# A nanobody against a MarR family regulator

The surface this nanobody covers has two parts: a helix end that runs into a loop, and a strand that leads into another helix. It offers hydrophobic side chains, polar groups and acidic residues. The target is a MarR family winged helix-turn-helix transcriptional regulator from Eubacteriales.

Target sequence: MNTENNATPSIRQAGRLIAYTSHQISRALDACIAAEVHPDLTGMRGLVLGHIVRTVQSGQPLYQRDLEECFRIRRSSVTAMLKAMESAGFITRTPVSQDARLKSLAPTVKGLACYESLERCIAAFERQLRDGVTQADLNALIKTLERLRQNAGTALQRQGAPAQGTNHKE

Starting nanobody: QVQLVESGGGLVQAGGSLRLSCVVSGSISNYALMGWYRQAPGKQRELVAAIFVNDLTIYVDSVKGRFTISKDNAKKTVYLQMNSLKPEDTADYFCNLRPSESPFDQVWGQGTQVTVSS

A model of the two together, with the target as the first chain:
Amino acid sequence: MNTENNATPSIRQAGRLIAYTSHQISRALDACIAAEVHPDLTGMRGLVLGHIVRTVQSGQPLYQRDLEECFRIRRSSVTAMLKAMESAGFITRTPVSQDARLKSLAPTVKGLACYESLERCIAAFERQLRDGVTQADLNALIKTLERLRQNAGTALQRQGAPAQGTNHKE
Amino acid sequence: QVQLVESGGGLVQAGGSLRLSCVVSGSISNYALMGWYRQAPGKQRELVAAIFVNDLTIYVDSVKGRFTISKDNAKKTVYLQMNSLKPEDTADYFCNLRPSESPFDQVWGQGTQVTVSS
């Protein structure tokens, strides 16, 4: 398989091919989400909406600072994203009466409906993505990716960073 | 198998009140969300109010301050108290339940009609 100008890494460089493929998949998924769900729910915002909904569905409270810890991103980046999501009507942020530093997160009715559409869109996208891929190939791929992730984590540890990296910029 | 039975609908004058009930029957160990949806003639079904397992409640803006969702776990019943009713609240109202283990396997009641006359 060849690409114009050799932009796509060869199979001999599996890590670079995975990175290129991940970027293509992300762009394709974001295009589907923007067209079928909402243009403001691509990327990290979709992930955060899903996390909020699933957490409150499990019966657990969710606070803004929990997102800072869970996603390992700066407070200012989380605040800006959540303000945008609140302004767009997907979520609410409510100060906790006994500790105003805590902002409780919940979906709105619009946010819950969009989450449902998002999950359906992702499920359909995943089926499309796997077209022509056998279950045996998929199982082998998952096993290989897990090993590569472990090896990358070991390489990162040798550079003095956590095994699971911190987001530098989103 | 889980079933939902709504009651409490009817005809009411604008400004009046109604209380809808939804009784859950069958075996269920837990739920993620219970809610009330409505569907007016020619319109799509919309979520009006929901209550999560942790008692968090959400409402569509058009009913905030007028409608209250509540539950009685001992009676396996979810209520929608509807005050200050308007003609635009006229719709079929449906109870909905989302199980904890499979929230997308929604369970629907058959609905109860609410008609608000001006």

All structures and binding outcomes here are computed predictions, and none comes from an experiment. Residues are numbered sequentially along each chain, with no antibody numbering scheme. Each candidate changes the binder and is compared with the reference, the best design so far.

## CDR3 and the acidic helix

What is the verdict on lysine in place of Arg98, arginine in place of Glu101 and valine in place of Pro103, when Arg98 forms a salt bridge with the target's Glu116, Glu101 has no steady partner and Pro103 grazes its Gln57?

A predicted help, and this becomes the reference. Lys98 keeps the bridge, Arg101 brushes the target's Arg54 and Gln57, and Val103 lies against Glu116 and Glu119. The binder's Phe104 trades Glu119 for Arg120 and Ala123, and its Leu33 meets Leu112. Broader coverage of the helix may explain the gain, but no single change can take the credit.

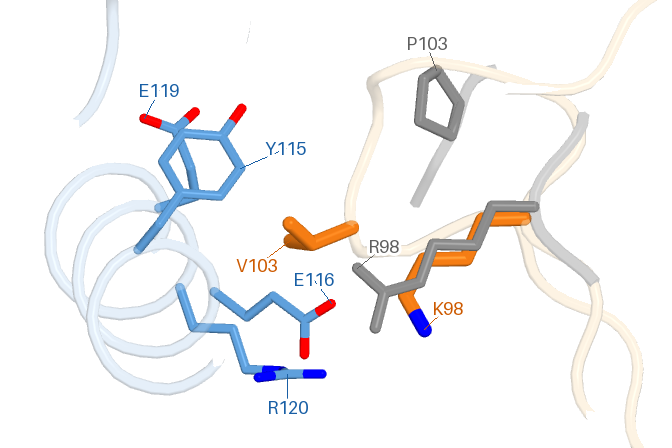
Valine in place of Pro103 and lysine in place of Arg98 near the target's Glu116 and Glu119, with the old binder overlaid on the new pose, old side chains gray, new ones orange and target residues blue. The close-ups each come from a single predicted structure, whose polar contacts are dashed; a bond that most other predictions lack is treated as absent in the text.

## CDR2 and the hydrophobic patches

Does phenylalanine in place of Leu56, which rests on the target's Val56 and Ala106, reduce affinity?

Yes, predicted affinity falls sharply. The ring touches the same two residues, so the contacts do not explain the loss. It may be too bulky here.

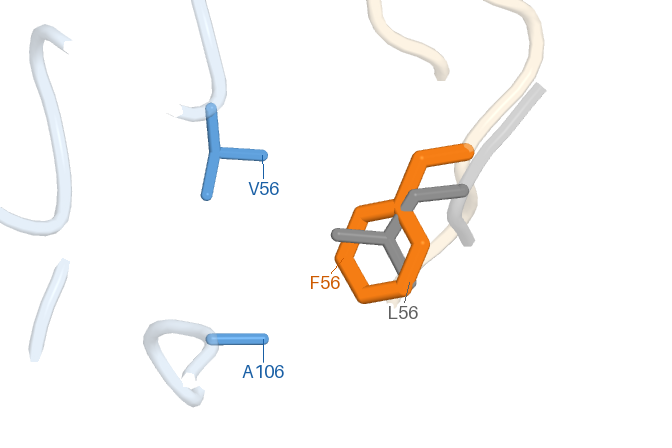
Phenylalanine in place of Leu56, beside the target's Val56 and Ala106.

Should leucine in place of Ile58, which sits against the target's Val109 and Leu112, be avoided?

Yes, modelled binding drops. Leucine only skims the target's Pro107, Thr108, Val109 and Leu112, and the binder's Val103 loses Glu116. The two side chains are isomers, so shape probably matters here.

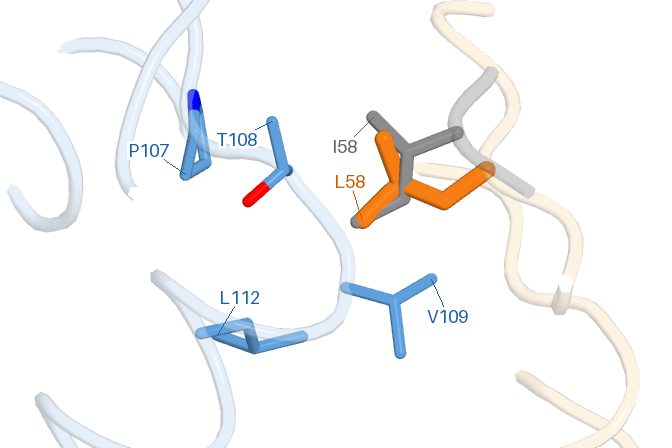
Leucine in place of Ile58, near the target's Val109 and Leu112.

Is tyrosine in place of Ile58, at that same Val109 and Leu112 patch, a help, a hindrance or neither?

A major predicted hindrance. No reliable bound arrangement emerges, perhaps because a large ring cannot fit where isoleucine does.

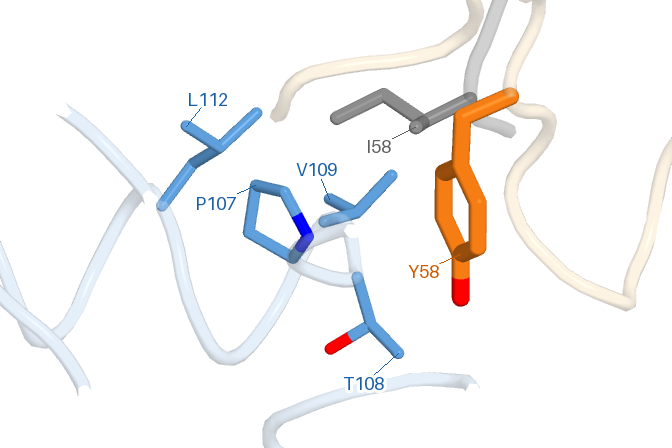
Tyrosine in place of Ile58, with target residues Pro107 to Val109 and Leu112.

## CDR1 and CDR2, from Gln57 to Leu112

Does asparagine in place of Leu33, which leans on the target's Leu112, weaken binding?

No, predicted affinity rises, and the change joins the reference. Asn33 forms a hydrogen bond with the target's Gln57. Amides can both donate and accept such bonds, and this pairing seems worth more than the hydrophobic contact it replaces.

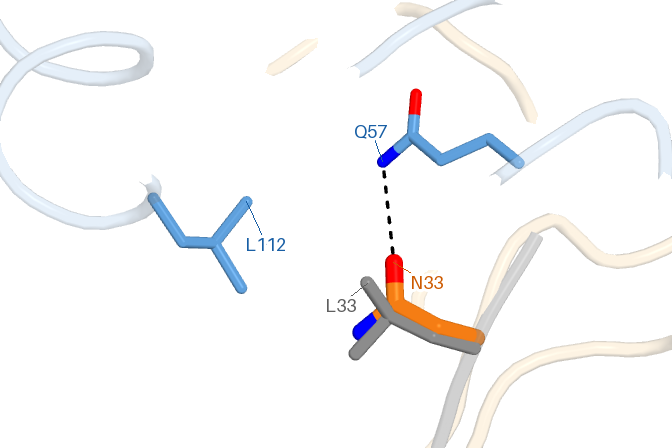
Asparagine in place of Leu33, with the target's Gln57 and Leu112.

Should one avoid arginine in place of Val53, which lightly touches the target's Gln57 and Gly59?

No, it boosts computed binding and is carried forward. Arg53 makes a hydrogen bond to the backbone of the target's Ser58. Its long side chain probably brings a donor within reach of the loop, while valine's side chain has none to offer.

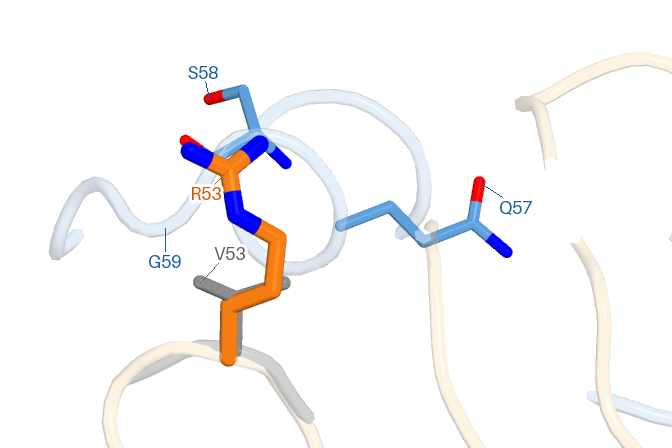
Arginine in place of Val53, beside the target's Gln57, Ser58 and Gly59.

With Asn33 and Arg53 present, what is the verdict on leucine in place of Ile58, still lying against the target's Val109 and Leu112?

A large hindrance in the prediction. Leucine now rests on the target's Pro107, while the binder's Leu56 loses Val56 and its Val60 loses Val109. The altered branching appears to unsettle neighboring contacts too.

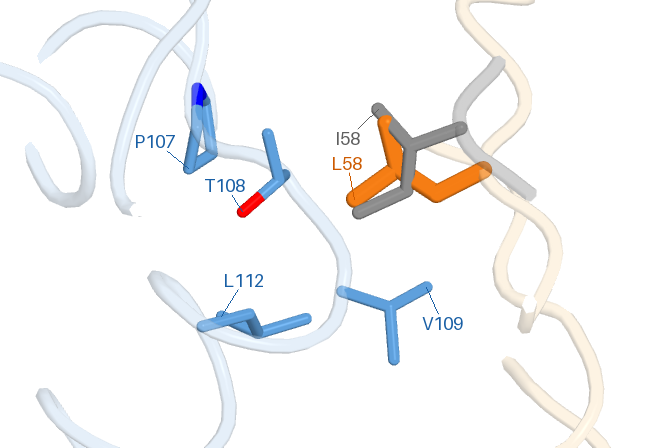
Leucine in place of Ile58, with the target's Pro107, Val109 and Leu112.

Do leucine in place of Ala32, lysine in place of Asn54 and isoleucine in place of Leu56 reduce affinity, given that the originals touch the target's Gln57, its Gly59, and its Val56 and Ala106, respectively?

Yes, affinity is expected to decrease. Leu32 and Lys54 keep their partners, but Ile56 exchanges Ala106 for Gly59. The binder's Arg53 still touches Ser58 but loses its hydrogen bond. Either loss could contribute, and this candidate cannot separate the changes.

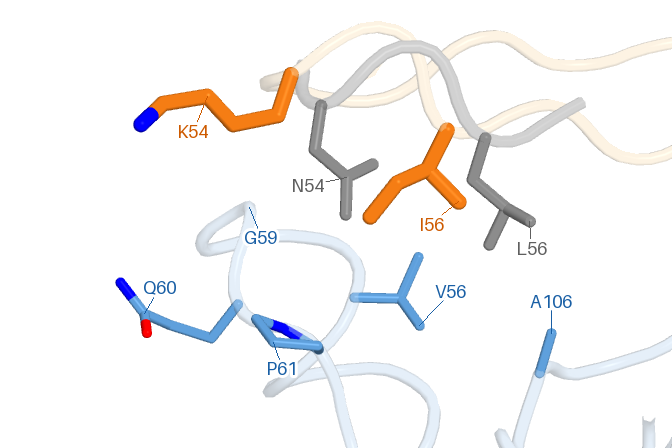
Isoleucine in place of Leu56 and lysine in place of Asn54, near the target's Val56, Gly59 and Ala106.

## Across the three binding loops

Should isoleucine in place of Lys98, the salt-bridge partner of the target's Glu116, be avoided?

Yes, predicted binding drops. Ile98 reaches the target's Gln57 and Leu112, and the hydrogen bond from the binder's Asn33 moves to the Gln57 backbone. The binder's Ala32 and Leu56 each lose a contact. The new packing apparently cannot make up for these losses and the missing charge pair.

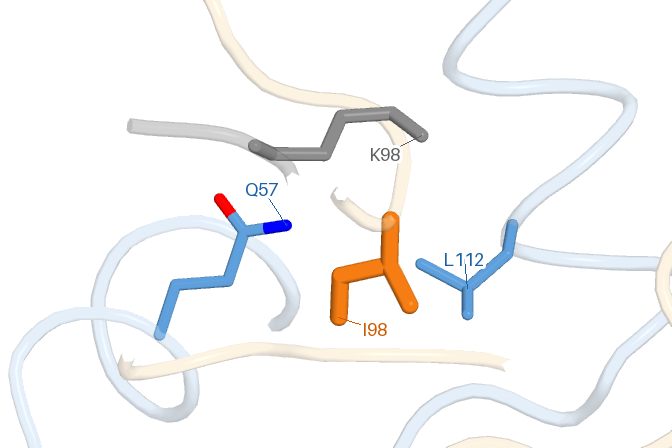
Isoleucine in place of Lys98 near the target's Gln57 and Leu112, with the old binder overlaid on the new pose.

Do methionine in place of Tyr31, methionine in place of Ile58 and isoleucine in place of Val103 help or hinder, when Tyr31 grazes the target's Gln57, Ile58 covers Val109 and Leu112, and Val103 meets Glu116 and Glu119?

They are predicted to hinder greatly, leaving no dependable model of the complex. Position 58 is a suspect given its earlier sensitivity, though the other changes may share the blame.

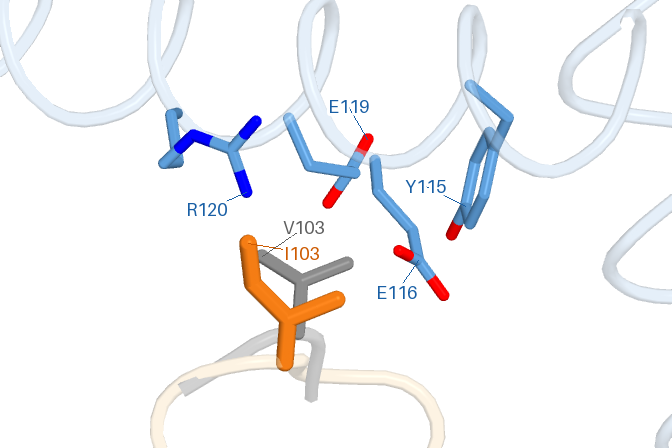
Isoleucine in place of Val103, near the target's Tyr115, Glu116, Glu119 and Arg120.

Is affinity reduced by leucine in place of Phe52, threonine in place of Ile58 and glutamine in place of Tyr59, where Phe52 covers the target's Val56 and Gln57, Ile58 contacts Val109 and Leu112, and Tyr59 brushes Val109?

Yes, computed affinity falls steeply, and the binder's placement becomes uncertain. Together the changes remove much of CDR2's hydrophobic surface, a plausible cause.

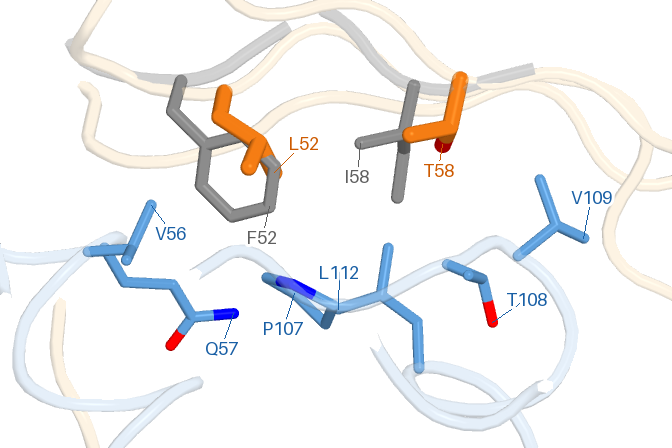
Threonine in place of Ile58 and leucine in place of Phe52, with the target's Val56, Gln57, Val109 and Leu112.

Is histidine in place of Arg53, which hydrogen-bonds to the target's Ser58 backbone, best avoided?

Yes, modelled binding weakens. His53 makes only glancing contact with the target's Gln57. Although histidine can donate a hydrogen bond, it is probably too short to make this one.

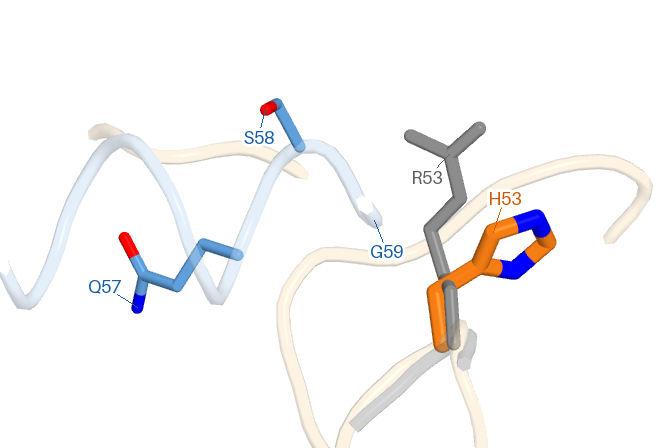
Histidine in place of Arg53, beside the target's Gln57, Ser58 and Gly59.

What is the verdict on leucine alone in place of Ala32, which lies against the target's Gln57?

Neither help nor hindrance, by prediction, so the reference keeps alanine. Leucine touches the same glutamine and gains no partner. This suggests that the earlier loss with Leu32 involved the accompanying changes at 54 or 56.

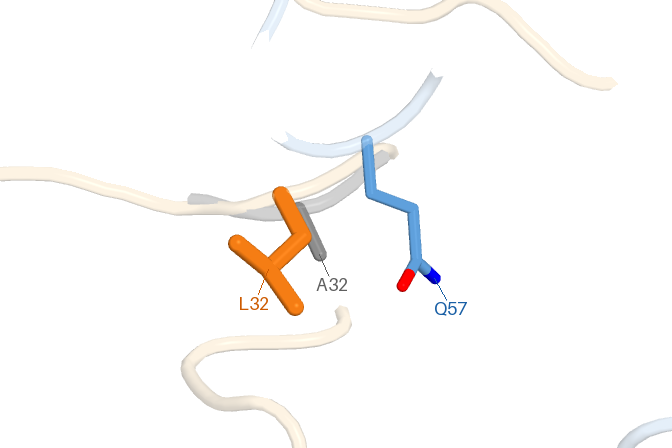
Leucine in place of Ala32, next to the target's Gln57.

Do isoleucine in place of Tyr31, valine in place of Ile58 and valine in place of Phe104 lower affinity, when Tyr31 skims the target's Gln57, Ile58 sits on Val109 and Leu112, and Phe104 rests on Arg120 and Ala123?

Yes, predicted affinity decreases greatly. Ile31 and Val104 have no steady partners, and Val58 only grazes its patch. The binder's Tyr37 gains a hydrogen bond to Glu116, but Arg53 loses its bond to Ser58. Shrinking three side chains at once probably leaves the interface too loosely packed.

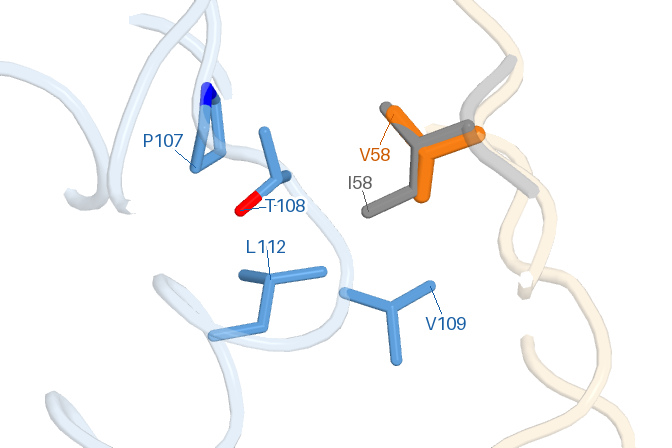
Valine in place of Ile58, near the target's Pro107, Val109 and Leu112.

## Opposite the target's Leu112

Should aspartate in place of Ala50, which just reaches the target's Leu112, be avoided?

Yes, computed binding drops a long way. Asp50 still brushes Leu112, and the binder's Val103 gains Tyr115, but both the Arg53 hydrogen bond and the Lys98 salt bridge disappear. A negative charge beside a hydrophobic residue is likely costly and may disturb nearby polar pairings.

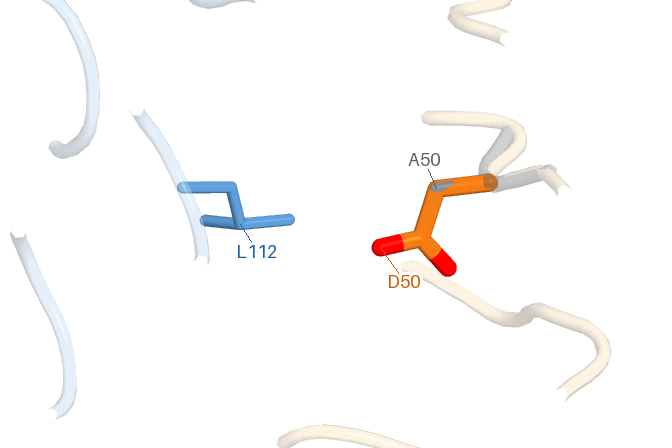
Aspartate in place of Ala50, beside the target's Leu112.

## The whole interface

The best design carries Asn33, Arg53, Lys98, Arg101 and Val103. Its interface is modelled with confidence, and it is predicted to bind far better than the starting nanobody.

Final nanobody: QVQLVESGGGLVQAGGSLRLSCVVSGSISNYANMGWYRQAPGKQRELVAAIFRNDLTIYVDSVKGRFTISKDNAKKTVYLQMNSLKPEDTADYFCNLKPSRSVFDQVWGQGTQVTVSS

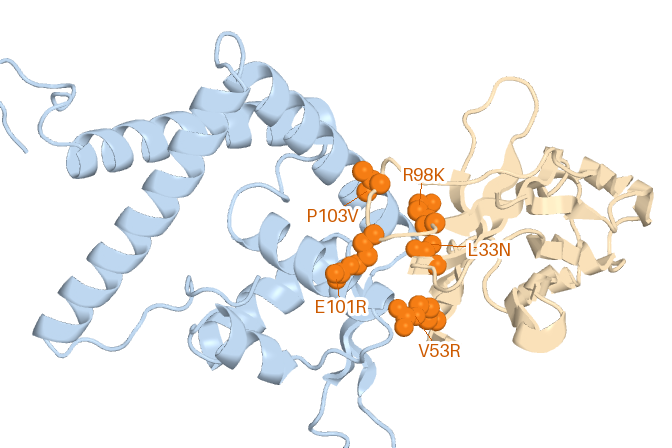
The final complex, with the target pale blue, the binder pale orange and side chains that differ from the start as orange spheres.

What does this target want from a binder?

The predictions favor closely fitted hydrophobic side chains in CDR2: isoleucine at 58 against the target's Val109 and Leu112, and leucine at 56 against Val56 and Ala106. Around these, they favor an amide at 33 for Gln57, a long donor at 53 for the Ser58 backbone, and a positive charge at 98 for Glu116.

The binder's Phe52, Arg101, Val103 and Phe104 also carry the modelled interface, with Arg101 hydrogen-bonding to the target's Arg54 backbone, but none was tested alone. Position 32 accepts alanine or leucine.

The predictions argue against replacing Ile58, even with leucine, and against phenylalanine at 56, histidine at 53, losing the charge at 98 or adding an acid at 50.